# Shaping a minibinder against RimM

The target is the ribosome maturation factor RimM from an Oscillospiraceae bacterium, a protein that helps assemble the small ribosomal subunit. The site includes an exposed strand and nearby loops, where hydrophobic side chains lie among charged ones.

Target sequence: MRKQSFLYRKKGARMKHEYLECGKIINTHGFRGAVKLESFCDRPRDLAALPSFWLEERGIYRPVKVNKASVLGAFVIAELEGVTDEDQANALRGKIVYAARADLGLSEGAFFLADVIGLPVKRIGTGEELGTILSVDTRGKNALFTVKTPFGEALLPNVPAFVKLVDVEDAVYVDPIPGLLDGGAENV

Starting binder sequence: MSRRRIVRETERFPDGGLYIYYDFEDMTLDEAIEFLNSLDPDEYIPAAIKRPDGSIRVIAWRKKESQ

Predicted starting complex, target first:
């Protein structure tokens, strides 16, 4: 059984991120310093449940305690320690907030999409190596993996039809769209 | 070099779906991501490849209706 809940080191192994993007402050809320956040978590209540958000500045992550948070539709409203008026809240607009990995309660075998960066992409069933994950874009409905291949850089949607198994200690296994990872020899 | 959008629609049925191809001659990966995200997610599952020569092919899989 392959469940992994720990960071570990191997020769050439990919390092797990200690802080994970979990939301973005998109607006102020009210006049007493609350902020409105877009959630990058699967459910907004997972973002609202965090004890702290972390802000990154020049490579340094600093915690901001969440005094109170609630879900508003697809968004989270949070009152943050030290942010008590609209000017202070407005100064945070546009910032990405991070969760400490330890605060997310990750079980063995769980992962975030950022954990796949650097993994090989392999064909399901055969294990044929097709490329390597360079990055993950989460702005749309489906996450898009950027895959480096001999034929260029491919944008592969993270959907069950194409991404069959993700093993963060091994590879991302796919059944790709014809023409995407095979050299593009399609007539049109 | 000016960017052009060249649209071709091609029907292929490997296992009961349509693949529609869009060819672009000069597009960044960020622009391709924006284009993919603009397609109706209820009808299409899009992908793309940017080749070393700078050309991009978008491949949009359209699900087979009523299956």
């Amino acid at each position: 059984m392959r469940k992994q809940s720990f960071l570990y080191r191997k020769k050439g192994a990919r390092m797990k991120h200690e802080y994970l993007e979990c939301g973005k402050i998109i607006n102020t809320h009210g006049f007493r310093g609350a902020v409105k956040l877009e959630s990058f978590c699967d459910r907004p209540r997972d973002l609202a449940a965090l004890p702290s958000f972390w802000l990154e500045e020049r490579g340094i992550y600093r915690p901001v305690k969440v005094n109170k948070a609630s879900v508003l539709g697809a968004f989270v409203i949070a009152e943050l320690e030290g942010v008590t008026d609209e000017d202070q809240a407005n100064a945070l607009r546009g910032k990405i907030v991070y969760a400490a990995r330890a605060d997310l309660g990750l079980s063995e075998g769980a992962f975030f999409l950022a954990d796949v960066i650097g993994l090989p992409v392999k064909r399901i069933g055969t294990g044929e190596e097709l490329g390597t994950i360079l990055s993950v874009d989460t702005r749309g409905k489906n996450a898009l993996f950027t895959v480096k291949t001999p034929f260029g850089e491919a944008l592969l949607p993270n959907v069950p039809a194409f991404v069959k198994l993700v093993d963060v200690e091994d590879a991302v296994y796919v059944d790709p769209i014809p023409g995407l990872l095979d050299g593009g020899a399609e007539n049109v | 070099m000016s960017r052009r959008r060249i649209v071709r629609e091609t029907e292929r049925f490997p296992d009961g779906g349509l693949y529609i191809y869009y060819d672009f001659e000069d597009m960044t990966l960020d622009e391709a991501i924006e284009f993919l995200n603009s397609l109706d997610p209820d009808e299409y599952i899009p992908a793309a490849i940017k080749r070393p020569d700078g050309s991009i092919r978008v491949i949009a899989w359209r699900k087979k209706e009523s299956q």

The binder has 67 residues, and its third strand pairs with the target's backbone at E153 and L155. Its helix lies over target L144 and L155, while its sheet faces F162 and the loop from I177 to L180. Residues numbered above 67 are always the target's.

All structures and outcomes here come from a structure prediction model, and real binding may differ. Each design is made from, and compared with, the best one so far, called the template.

## 1. Positions 9, 11, 18 and 26

The changes are E to M at position 9, E to F at 11, L to E at 18 and D to S at 26. The design comes out far behind in the prediction.

None of these binder residues, in the first two strands and a loop, has a lasting target contact beforehand, yet the variant cannot be placed reliably. The contacts offer no explanation, though a disturbed binder fold is possible.

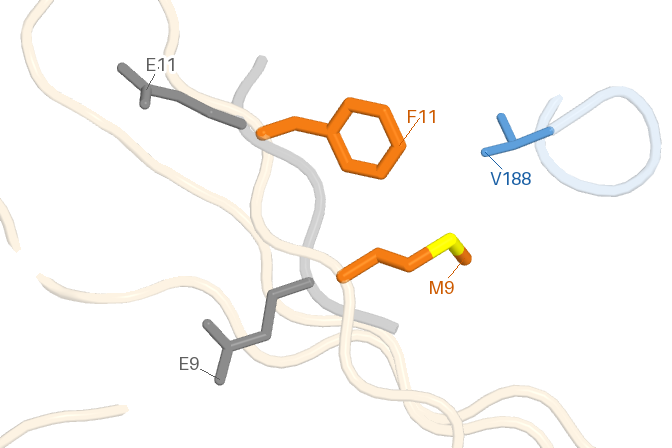
E to F at 11 and E to M at 9 near target V188, with old side chains gray, new ones orange and target residues blue. These views use one predicted model apiece and draw its polar contacts as dashes; the discussion ignores those that don't recur across predictions.

## 2. Positions 13 and 19

F to Y at position 13 is combined with Y to V at 19. The pair is favored by the calculation.

Binder Y19, in the second strand, lies against target I177 and P178, and the shorter valine gives up those contacts. Position 13, in the first strand, makes no consistent contact with either ring. The gain is therefore not evident from the interface. Both changes enter the template.

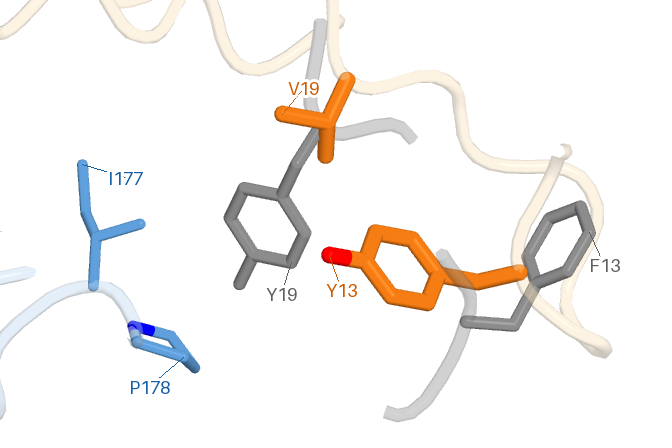
Y to V at 19 and F to Y at 13, with target I177 and P178.

## 3. Positions 11 and 33

With E to R at position 11 and I to K at 33, the design is expected to be a weaker binder.

In the binder's helix, I33 rests on target D137, L144 and L155. Lysine forms a salt bridge with D137 and still meets L155, but loses L144 and approaches the similarly charged R139. The new R11 only grazes target E186. Poorer packing may outweigh the salt bridge here, although the two changes cannot be separated.

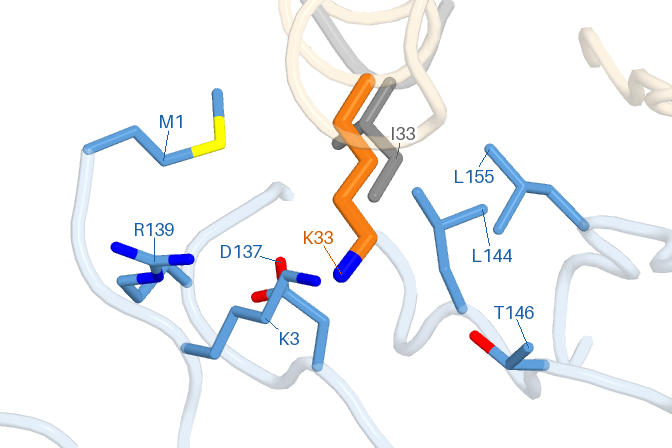
I to K at 33, with target D137, R139, L144 and L155.

## 4. Positions 49, 50, 57 and 59

This design carries I to S at position 49, K to A at 50, R to L at 57 and I to T at 59. The set is predicted to be severely damaging.

In the template, binder I49 covers target F151, G152 and A154, and I59 covers G179 and L180. K50 pairs with E153 through the backbone, and R57 hydrogen-bonds to the backbone of A185. No dependable complex emerges afterward. Trading both isoleucines for small polar residues plausibly strips away too much hydrophobic surface.

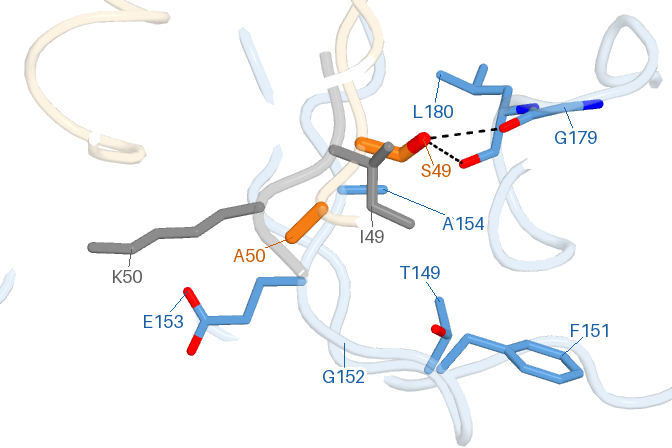
I to S at 49 and K to A at 50, with target F151 through A154, G179 and L180.

## 5. Positions 8 and 45

R to Q at position 8 and I to L at 45 are predicted to be tolerated, leaving the design about level with the template.

Binder R8 merely brushes target V188, so glutamine has little to lose. In the third strand, L45 keeps the isoleucine's contacts with V159 and F162 but not P157. This patch seems to accept either hydrophobic shape. Neither change is retained.

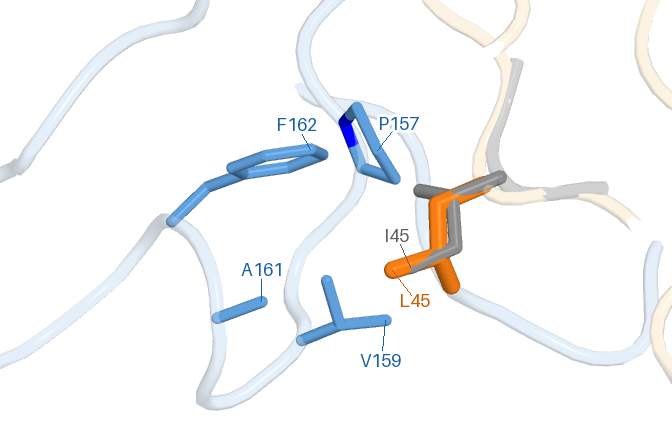
I to L at 45, with target P157, V159, A161 and F162.

## 6. Positions 20 and 52

Here I to V at position 20 accompanies P to S at 52. The calculation disfavors the result.

Binder P52, in the loop after the third strand, sits against the ring of target F151, which serine scarcely reaches. Proline offers a nonpolar face and a stiff backbone, and losing either could matter. Position 20 has no regular target contact with either residue, but may act through the fold.

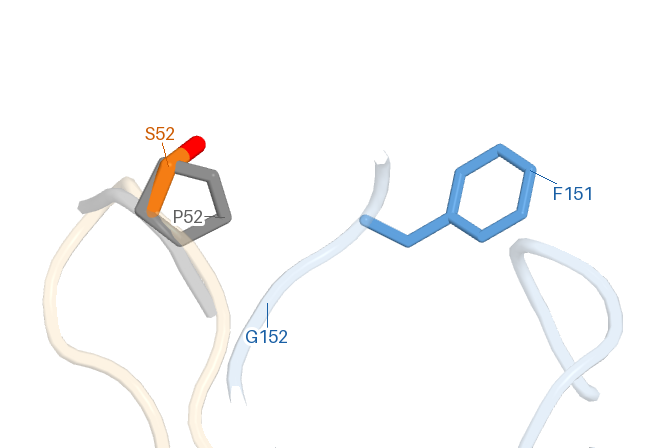
P to S at 52, with target F151 and G152.

## 7. Positions 29, 33, 49 and 51

The changes are L to P at position 29, I to L at 33, I to E at 49 and R to L at 51. This is expected to be a much weaker binder.

Beforehand, binder L29 and I33 both lean on target L155, I49 lies on the patch around A154, and R51 hydrogen-bonds to the backbone of A185. The model finds no convincing arrangement for the variant. Proline can distort a helix and glutamate is costly to bury, so there is more than one likely cause.

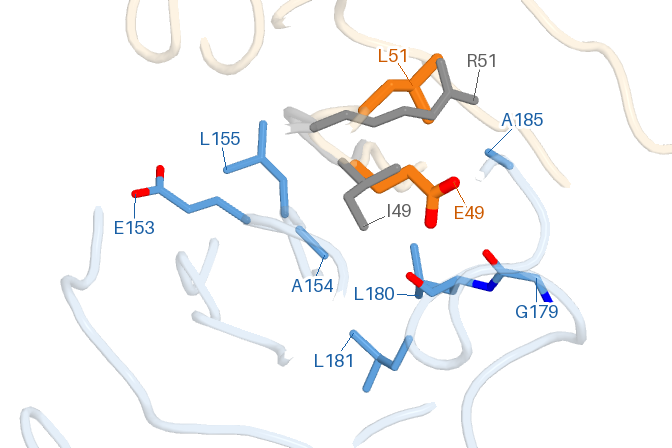
I to E at 49 and R to L at 51, with target E153 through L155, L180 and A185.

## 8. Positions 49 and 50

I to Y at position 49 comes with K to D at 50, and the design falls behind in the prediction.

The tyrosine keeps target A154 and reaches G179, L180, G183 and G184, but leaves F151 and G152. Binder P52 also loses F151. D50 preserves the backbone pairing with E153 while placing a negative charge beside that glutamate. Repulsion and the uncovering of F151 may both contribute.

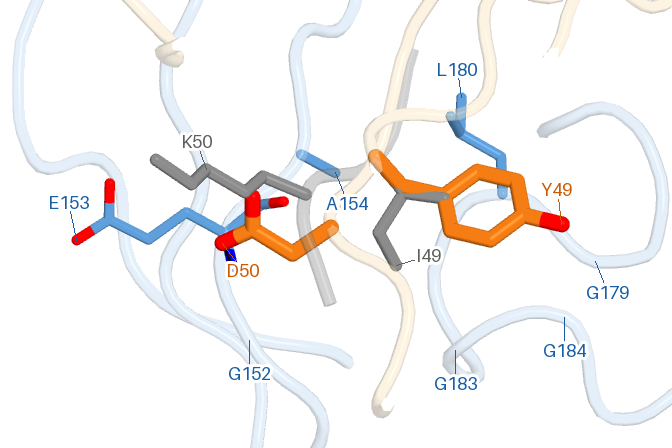
I to Y at 49 and K to D at 50, with target G152 through A154, G179, L180, G183 and G184.

## 9. Positions 21, 36, 49 and 59

This design combines Y to F at position 21, L to M at 36, I to L at 49 and I to L at 59. The combination is predicted to be damaging.

Binder F21 gains target V188, M36 keeps the leucine's contacts with L144 and L155, and R51 gains a salt bridge with E186. However, L49 loses F151, and L59 moves from G179 and L180 to I177. Leucine branches farther from the backbone than isoleucine, so shape may count as much as hydrophobicity at these strand positions.

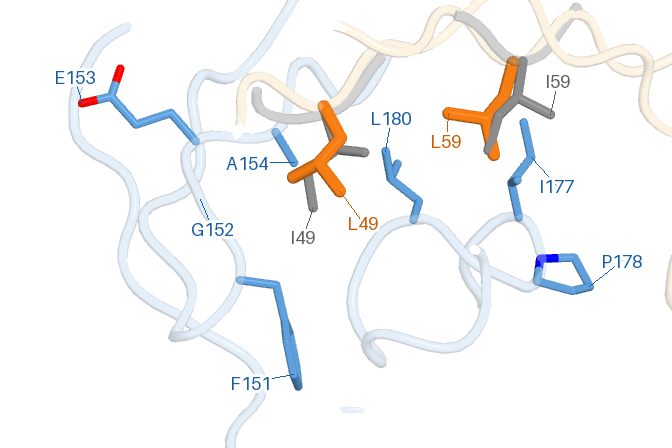
I to L at 49 and 59, with target F151 through A154, I177, P178 and L180.

## 10. Positions 11, 15, 36 and 51

The changes are E to R at position 11, D to K at 15, L to M at 36 and R to K at 51. Together they come out ahead in the prediction.

Binder D15 has no steady partner, whereas lysine in this loop reaches target A161 and forms a salt bridge with D175. M36 holds L144 and L155, and R11 skims V188. K51 gives up the hydrogen bond to A185 and only lightly touches F151, G152 and N187.

Elsewhere, binder V19 gains I177, W61 gains A161, and D30 pairs with R139. The charge match at position 15 is an appealing explanation, but it is not tested alone. All four changes pass into the template.

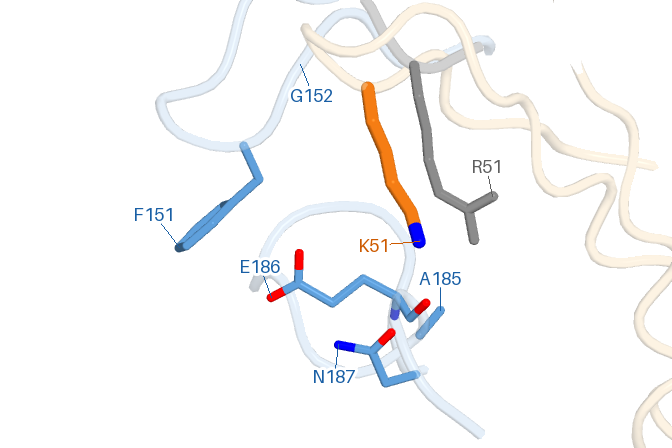
R to K at 51, with target F151, G152 and A185 through N187.

## 11. Positions 13 and 42

Y to I at position 13, together with D to H at 42, is disfavored by the calculation.

In the current template, binder Y13 spans target F162 and P178, and isoleucine retains only P178. Histidine drops the salt bridge between the binder's loop residue D42 and target K141. Although K15 gains F162 and hydrogen bonds to the backbones of A161 and D175, these apparently do not make up for the losses.

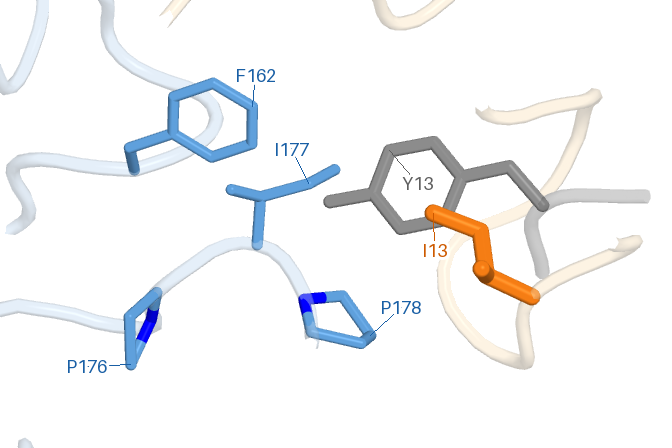
Y to I at 13, with target F162 and P176 through P178.

## 12. Position 21

A single change, Y to I at position 21, gives what is expected to be a weaker binder.

Binder Y21, in the second strand, only just meets target P178, and isoleucine makes no lasting contact. The effects spread: V19 loses I177, I49 loses F151 and I59 loses L180, while K51 gains a salt bridge with E186. The tyrosine may help seat its neighbors against the target.

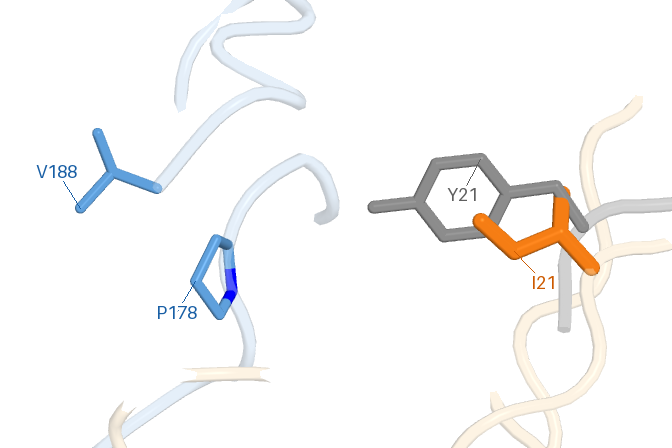
Y to I at 21, with target P178 and V188.

## 13. Positions 29 and 57

L to V at position 29 and R to H at 57 leave the design far behind in the prediction.

Binder L29 lies on target E153 and L155, while R57 has only a glancing contact with N187. With both replaced, the binder's placement becomes uncertain. Valine is shorter than leucine and less suited to a helix, which makes position 29 a suspect without clearing position 57.

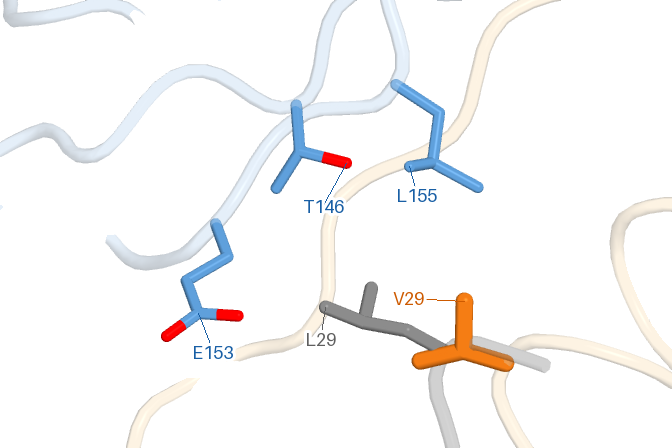
L to V at 29, with target T146, E153 and L155.

## 14. Position 61

W to K at position 61 is predicted to be highly damaging.

The tryptophan, in the binder's fourth strand, covers target A161 and F162, whereas lysine hardly touches I177. The binder shifts: Y21 settles on I177 and P178 and M36 reaches P157, but Y13 loses P178, V19 loses I177 and K15 loses its salt bridge. A slender, charged chain seems a poor substitute for a broad ring on this nonpolar patch.

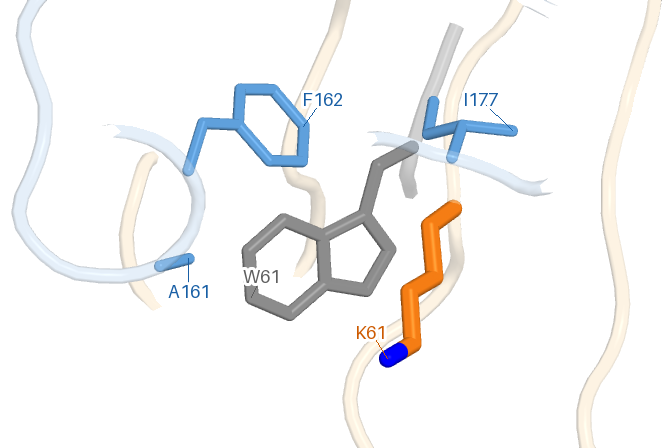
W to K at 61, with target A161, F162 and I177.

## 15. Position 48

A to Y at position 48 is strongly disfavored by the calculation.

Binder A48 both hydrogen-bonds to the backbone of target L155 and fits its methyl group against that residue. With tyrosine, no reliable complex is found. The ring probably lacks room and keeps the paired strands apart.

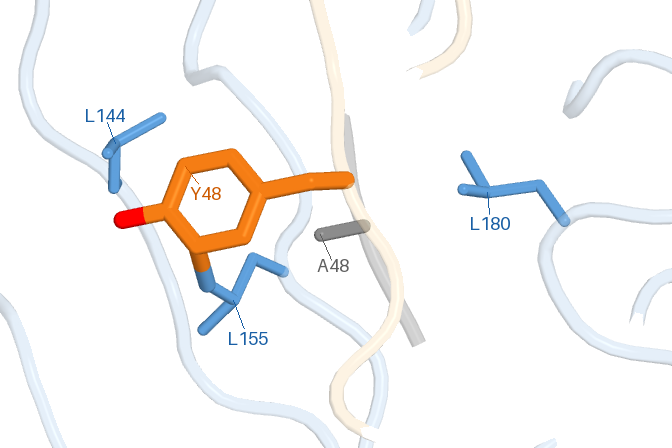
A to Y at 48, with target L144, L155 and L180.

## 16. Position 33

I to K at position 33, made alone, is predicted to be advantageous.

Lysine forms a salt bridge with target D137 and keeps the isoleucine's packing on L144 and L155, despite the nearby positive R139. Binder D30 loses its pairing with R139, while K15 gains a hydrogen bond to the backbone of A161 and nears K164.

In design 3, the same lysine loses L144 in a different background. Its value may depend on the hydrocarbon stem covering both leucines while the tip reaches D137. K33 joins the template.

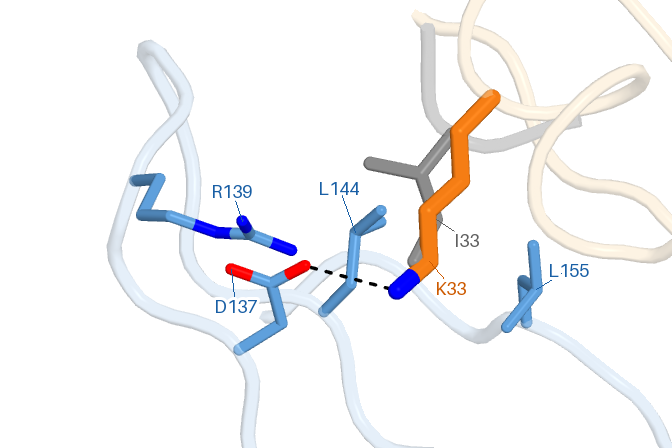
I to K at 33, with target D137, R139, L144 and L155.

## 17. Position 17

With G to K at position 17, the design is expected to be a far weaker binder.

Neither residue makes a steady target contact from this spot in the second strand, yet the binder moves. Its Y13 loses F162 and P178, and K15 loses the hydrogen bond to A161. Y21 instead lies on I177 and P178, and N37 forms a backbone hydrogen bond with K141. Glycine may allow a local geometry that positions residues 13 and 15.

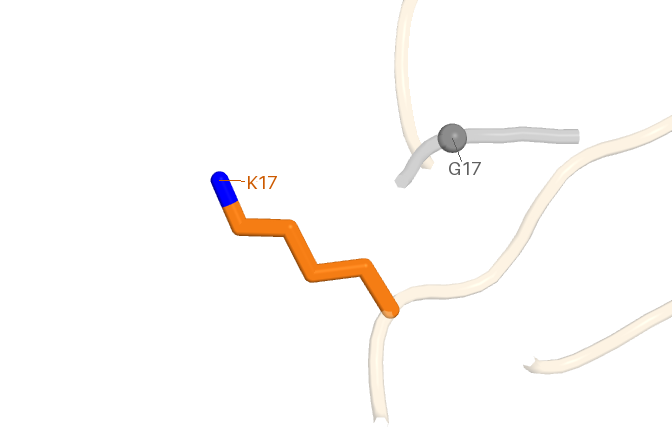
G to K at 17, with the old binder laid onto the new pose and no target residue close enough to draw.

## What the target asks of a binder

The best design is design 16, which comes out far ahead of the start in the prediction and has a confidently modelled interface. It carries R11, Y13, K15, V19, K33, M36 and K51.

Final binder sequence: MSRRRIVRETRRYPKGGLVIYYDFEDMTLDEAKEFMNSLDPDEYIPAAIKKPDGSIRVIAWRKKESQ

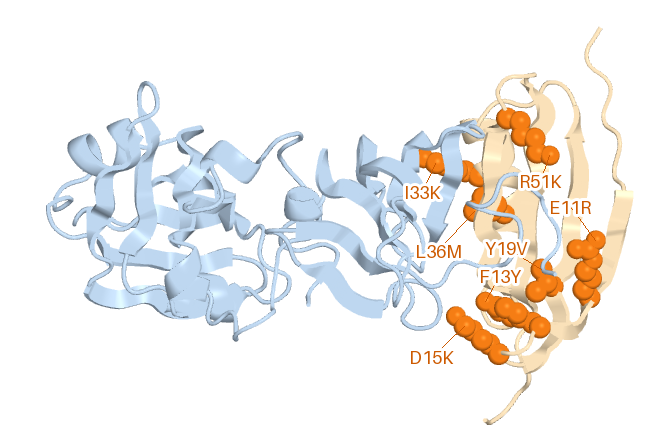
The final complex, with the target pale blue, the binder pale orange and side chains that differ from the start as orange spheres.

The predictions favor a strand paired with target E153 and L155 through binder positions 50 and 48, with a small side chain at 48. Around it they favor fitted nonpolar residues: isoleucines at 49 and 59 for F151, A154 and L180, proline at 52 for F151, leucine at 29 for L155, and isoleucine or leucine at 45 for V159. Most of this evidence comes from combined changes. Single changes support tryptophan at 61, over A161 and F162, and tyrosine at 21, beside P178. Tyrosine at 13 also covers F162 and P178.

At the rim, the favored design matches charges, with binder K15 against target D175, D42 against K141 and K33 against D137. K33 appears useful when it also joins M36 in covering L144 and L155.

The predictions argue against bulk at 48, lysine at 61 and replacing the glycine at 17 with lysine. More tentatively, they disfavor polar residues at 49 and 59, proline or valine at 29, and an acid at 50 beside target E153.